The surface of endoribonuclease YbeY from Clostridium tetani poses a mixed chemical problem. Acidic side chains lie among hydrophobic ones across strands, helices and loops, so a binder must cover greasy patches without leaving buried charges short of partners. Here a nanobody is altered by one or two swaps at a time, and each mutant is compared with the baseline, the best design so far. All structures and binding changes come from computer prediction, with nothing measured at the bench.

The target sequence: MIYIDNRQNKIKAQEDLDKLINEIIDYALKKEEVDIGYEISVIYVDNEIIKEINNDTRGINKETDVLSFPMLEYPKGRVFSESYREYSFGVEYLNEGNLVLGDIVLSLEKALEQSKEYNHSFLREVCYLVVHSVLHLLGYDHIDEEEKVIMRKKEEEILESFNISRG

The starting nanobody, numbered sequentially rather than by an antibody scheme: QVQLVESGGGLVQPGGSLRLSCAASRSLGYVYRVGWYRQAPGKERESVASHILRLGERYADSVKGRFTISRDNAKNTVYLQMNSLKPEDTAVYYCTTFKYGPLEISWGQGTQVTVSS

The first mutant is Arg54Tyr in CDR2, where the arginine forms salt bridges with target Glu52 and Asp56 and lies against Ile53. The swap is predicted to be advantageous and enters the baseline. Tyr54 has no steady contact, but the nanobody shifts: its Tyr30 gains contacts with those same target residues, while its Tyr32 leaves target Phe69 and Asp103. The benefit probably comes from this new seating.

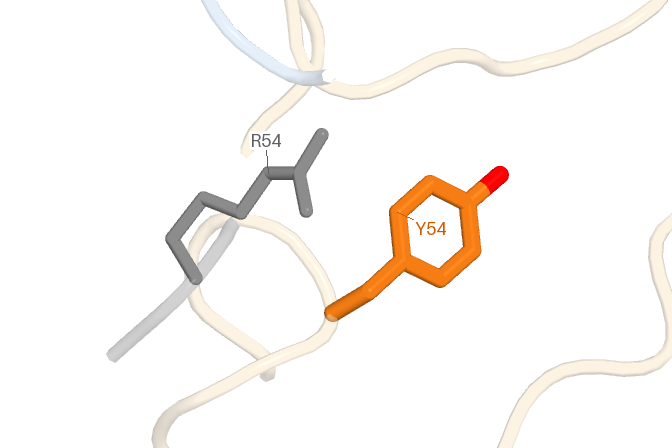
Arg54Tyr, with the old binder laid onto the new pose and no target residue near enough to draw; close-ups show old side chains gray, new ones orange and target residues blue. Each close-up shows one of several predicted models, with close polar atoms joined by dashes; some don't hold up in repeat predictions, and the text doesn't count them.

Phe98Leu and Ile105His alter CDR3 residues that rest on target Met71 and Tyr93, respectively. The pair is predicted to be severely damaging. Leu98 keeps Met71, but His105 meets Glu92 instead of Tyr93, and binder Tyr30 loses its new contacts. A slide back toward the starting arrangement may explain the loss.

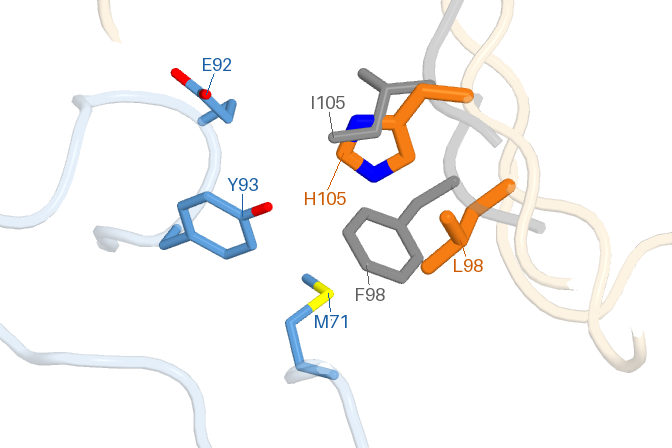
Ile105His and Phe98Leu with target Met71, Glu92 and Tyr93.

Next come Val31Ser in CDR1 and Gly56Val in CDR2. The valine only grazes target Asp56 and Thr57, and the glycine is just within reach of Asp5, Arg7 and Ile43. This mutant is predicted to be advantageous, and both swaps are kept. Ser31 remains peripheral, whereas Val56 sits against all three of its target neighbors. Filling that space is a plausible reason, though neither swap is tested alone.

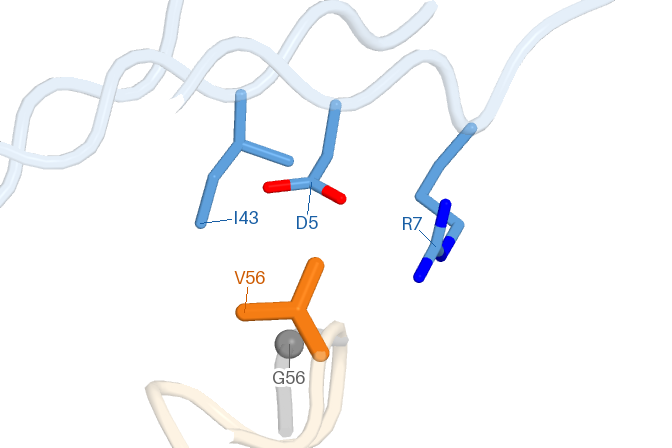
Gly56Val with target Asp5, Arg7 and Ile43.

Arg58Lys changes a CDR2 residue that lies on target Tyr3, forms a salt bridge with Asp5 and hydrogen-bonds to Ser41. Alongside it, Ile105Ser replaces a contact with target Glu92 and Tyr93. Together they are predicted to be damaging. Lys58 retains only Tyr3, and Ser105 hydrogen-bonds to Glu92 but leaves Tyr93. Lysine preserves the charge, yet apparently cannot reproduce arginine's branched bonding pattern.

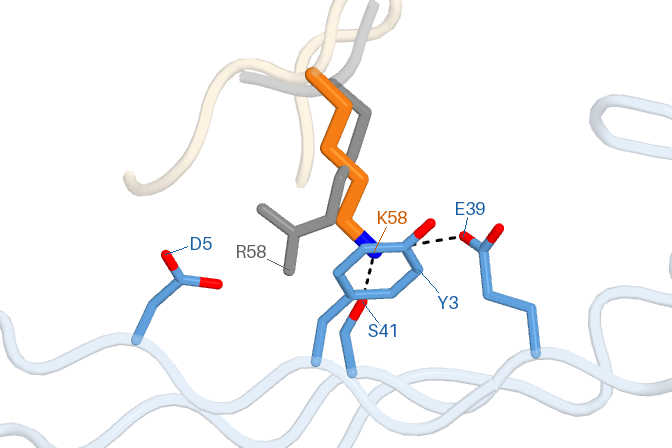
Arg58Lys with target Tyr3, Asp5, Glu39 and Ser41.

In CDR3, Phe98His is paired with Pro102Ser. The phenylalanine rests on target Met71, and the proline brushes Glu73. The result is predicted to be advantageous, so both join the baseline. His98 still touches Met71, adds a hydrogen bond to its backbone and reaches Tyr93. Ser102 makes little contact, but binder Gly101 gains a backbone hydrogen bond with target Pro70. A polar ring and a more flexible loop may both contribute.

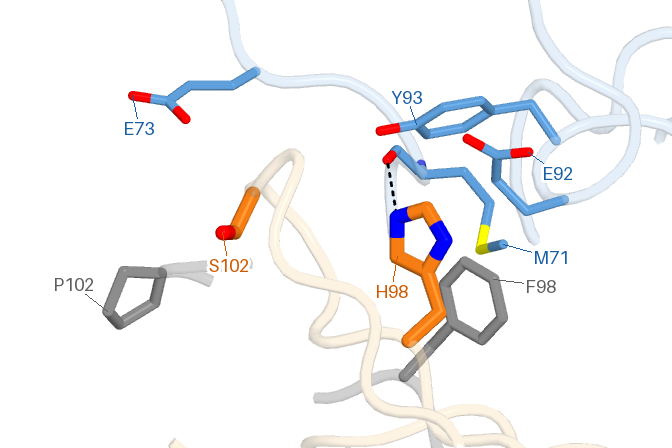
Phe98His and Pro102Ser with target Met71, Glu73, Glu92 and Tyr93.

Another mutant combines Arg33Tyr and Leu55Glu. Arg33, in CDR1, forms salt bridges with target Glu39 and Asp103 and touches Met71. Leu55, in CDR2, covers target Ile43 and Val45 and makes a backbone hydrogen bond with Arg7. The combination is predicted to be highly damaging. Tyr33 contacts target Met71, Val100 and Asn95 but loses both salt bridges, while Glu55 merely skims Arg7. Removing a countercharge and putting an acid by a hydrophobic patch could each be costly.

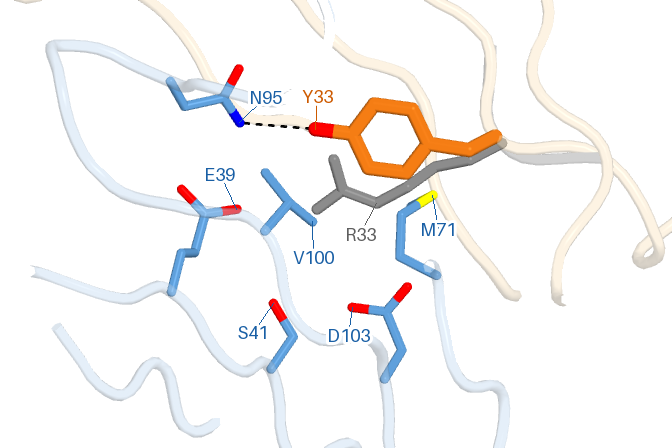
Arg33Tyr with target Glu39, Ser41, Met71, Asn95, Val100 and Asp103.

Tyr30Gly comes with Val56Pro. The CDR1 tyrosine spans target Glu52, Ile53 and Asp56, with hydrogen bonds to both acids, and the valine sits on Asp5 and Ile43. These swaps are predicted to be very damaging. Gly30 hardly reaches target Thr57, leaving the helix uncovered. Pro56 keeps the valine's contacts but may distort CDR2, since binder Leu55 loses its hydrogen bond and Arg58 its salt bridge.

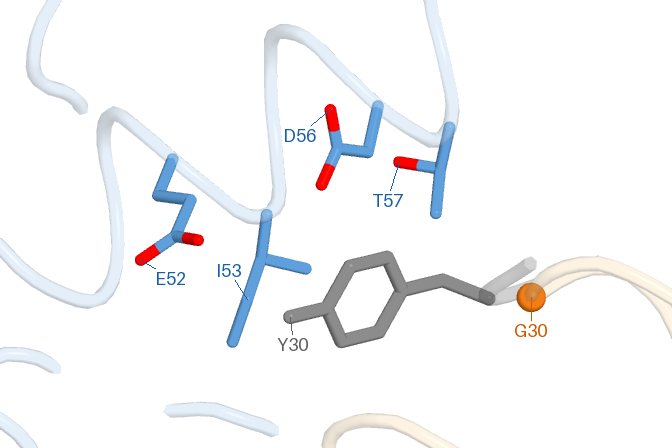
Tyr30Gly with target Glu52, Ile53, Asp56 and Thr57.

Ile52Phe and Arg58Leu both fall in CDR2, where the isoleucine presses on target Asp103 and the arginine engages Tyr3, Asp5 and Ser41. This pairing is predicted to be severely damaging. Phe52 adds a contact with Ser41, but Leu58 holds only Tyr3, and binder Leu55 comes off target Ile43. Lost polar bonds and crowding by the ring are both possible causes.

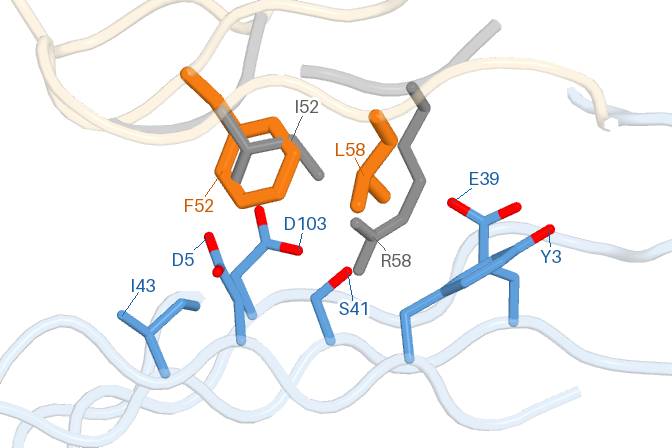
Arg58Leu and Ile52Phe with target Tyr3, Asp5, Glu39, Ser41, Ile43 and Asp103.

Arg33Asn and Arg58Met replace the arginine paired with target Glu39 and Asp103 and the one paired with Asp5. The double swap is predicted to be highly damaging. Asn33 keeps only target Met71, and Met58 only Tyr3. Neutral side chains leave those acids without their countercharges, which probably accounts for the drop.

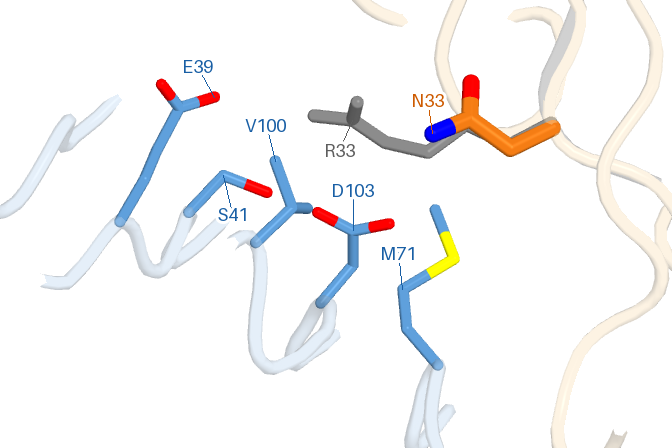
Arg33Asn with target Glu39, Ser41, Met71, Val100 and Asp103.

Ile52Gly, made alone, removes the side chain lying against target Asp103. It is predicted to be severely damaging. Gly52 has no lasting contact, and binder Tyr30 slips off target Glu52 and Ile53. The isoleucine therefore seems to support the neighboring loops as well as touching the target.

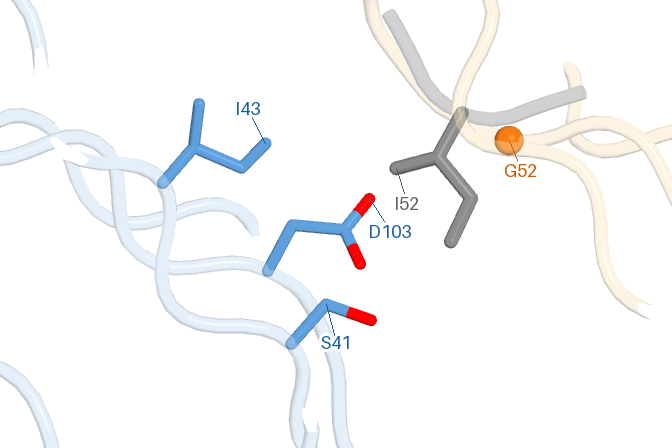
Ile52Gly with target Ser41, Ile43 and Asp103.

Val56Ile enlarges the residue on target Asp5 and Ile43. Its companion, Tyr100Trp, changes a CDR3 ring that lies on target Phe69, Met71 and Asp103 and hydrogen-bonds to the last. The mutant is predicted to be very damaging. Ile56 adds target Arg7, while Trp100 keeps Phe69 and gains Pro70 but gives up Met71 and Asp103. The missing hydroxyl bond is a likely factor, though the two effects cannot be separated.

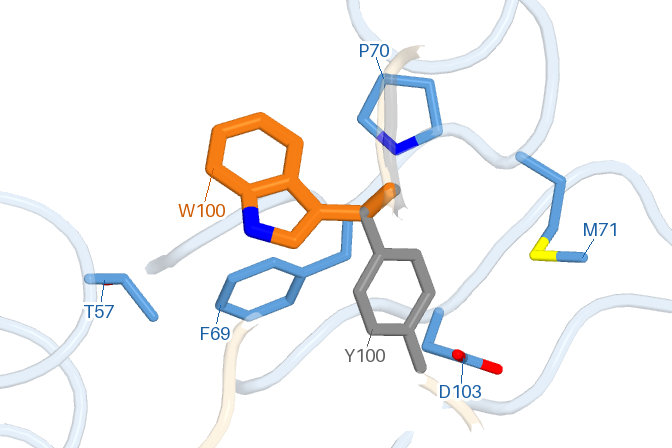
Tyr100Trp with target Thr57, Phe69, Pro70, Met71 and Asp103.

Leu55Phe and Arg58Val change the leucine over target Ile43 and Val45 and the arginine bonded to Asp5 and Ser41. They are predicted to be damaging. Phe55 trades Val45 for target Arg7, Ile49 and Ile53, but Val58 touches only Tyr3. The wider ring contact apparently does not make up for the lost polar bonds.

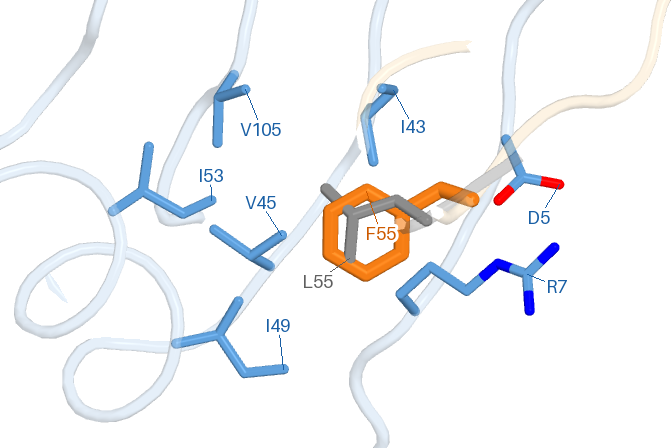
Leu55Phe with target Asp5, Arg7, Ile43, Val45, Ile49, Ile53 and Val105.

In CDR1, Tyr30Arg replaces the ring across target Glu52, Ile53 and Asp56, and Ser31His replaces a residue at the fringe of Asp56 and Thr57. The pair is predicted to be tolerated, with no clear gain, so the baseline stays. Arg30 touches Ile53 and forms a salt bridge with Asp56, while His31 rests on Thr57. The new contacts seem roughly to balance the old.

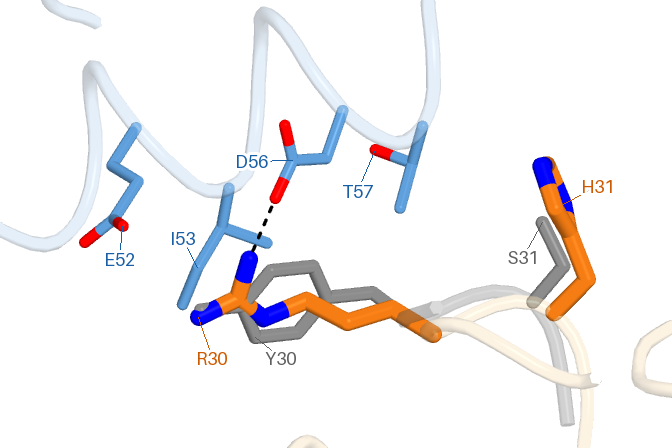
Tyr30Arg and Ser31His with target Glu52, Ile53, Asp56 and Thr57.

Ser31Gln alone lengthens the side chain that brushes target Asp56 and Thr57. It too is predicted to be tolerated and is not adopted. Gln31 scarcely meets Asp56, as might be expected at the rim of an interface.

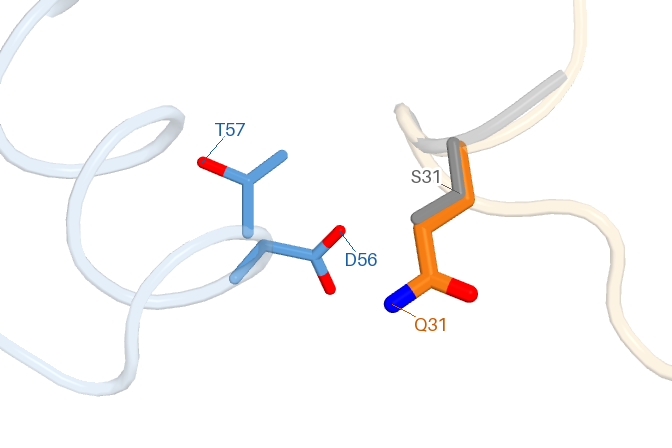
Ser31Gln with target Asp56 and Thr57.

Tyr30Arg is then tried by itself, again replacing the tyrosine on target Glu52, Ile53 and Asp56. The change is predicted to be neutral, and tyrosine remains. Arg30 forms salt bridges with both acids and still touches Ile53. Either residue offers a nonpolar body with a polar tip, which may be why they are interchangeable.

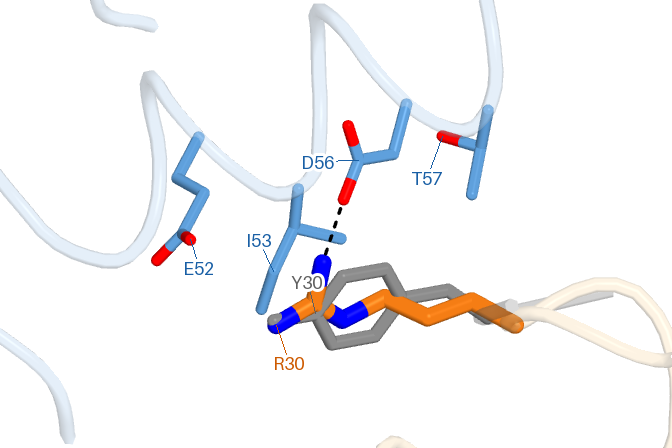
Tyr30Arg with target Glu52, Ile53, Asp56 and Thr57.

Leu55Asn puts an amide in place of the leucine that covers target Ile43 and Val45 and bonds through its backbone to Arg7. This single swap is predicted to be damaging. Asn55 only grazes Arg7, and new contacts from binder Leu53 and Tyr54 do not compensate. Like glutamate earlier, a polar side chain appears ill suited to this hydrophobic patch.

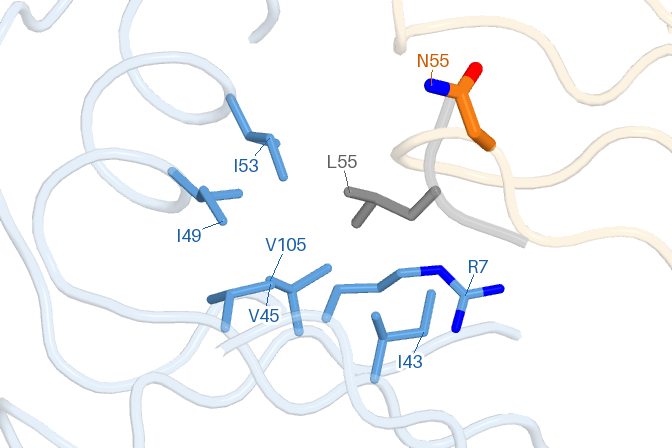
Leu55Asn with target Arg7, Ile43, Val45, Ile49, Ile53 and Val105.

Glu57Thr alters a CDR2 residue with no steady contact, and His98Arg replaces the histidine that touches target Met71 and Tyr93 and bonds to the Met71 backbone. The mutant is predicted to be tolerated, leaving the baseline unchanged. Thr57 stays out of contact and Arg98 reproduces the histidine's interactions, suggesting that either donor serves.

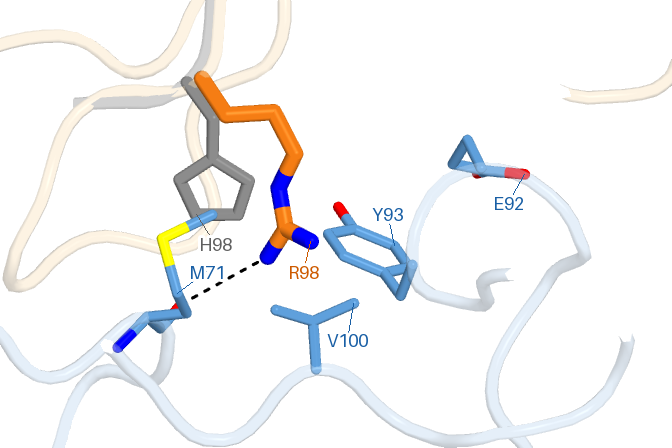
His98Arg with target Met71, Glu92, Tyr93 and Val100.

The best design overall carries Val31Ser, Arg54Tyr, Gly56Val, Phe98His and Pro102Ser. It is predicted to be strongly advantageous relative to the start, and its interface is modelled with confidence.

Its sequence: QVQLVESGGGLVQPGGSLRLSCAASRSLGYSYRVGWYRQAPGKERESVASHILYLVERYADSVKGRFTISRDNAKNTVYLQMNSLKPEDTAVYYCTTHKYGSLEISWGQGTQVTVSS

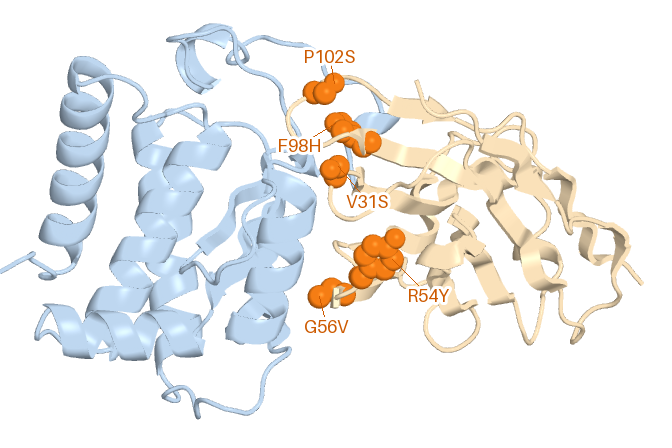
The final complex, with the target pale blue, the binder pale orange and side chains that differ from the start as orange spheres.

For this target, the predictions favor arginines at binder position 33, facing target Glu39 and Asp103, and at 58, facing Asp5 and Ser41. Every mutant replacing either is predicted to be damaging, although each carries another swap too. Single swaps give firmer support for keeping isoleucine at binder position 52, against target Asp103, and leucine at 55, over Ile43 and Val45. Valine appears to suit the space beside them at 56.

The predictions also favor tyrosine or arginine at binder position 30, along the target's Glu52 to Asp56 helix, and histidine or arginine at 98, bonding to the Met71 backbone. More tentatively, they support binder Tyr100 at target Phe69 and Asp103, and Ile105 on Tyr93. Binder positions 31 and 57 look permissive, and 54 needs no salt bridge. The changes to avoid are glycine at the packed positions 30 and 52, polar side chains at 55, and swaps that cost either arginine its acidic partners.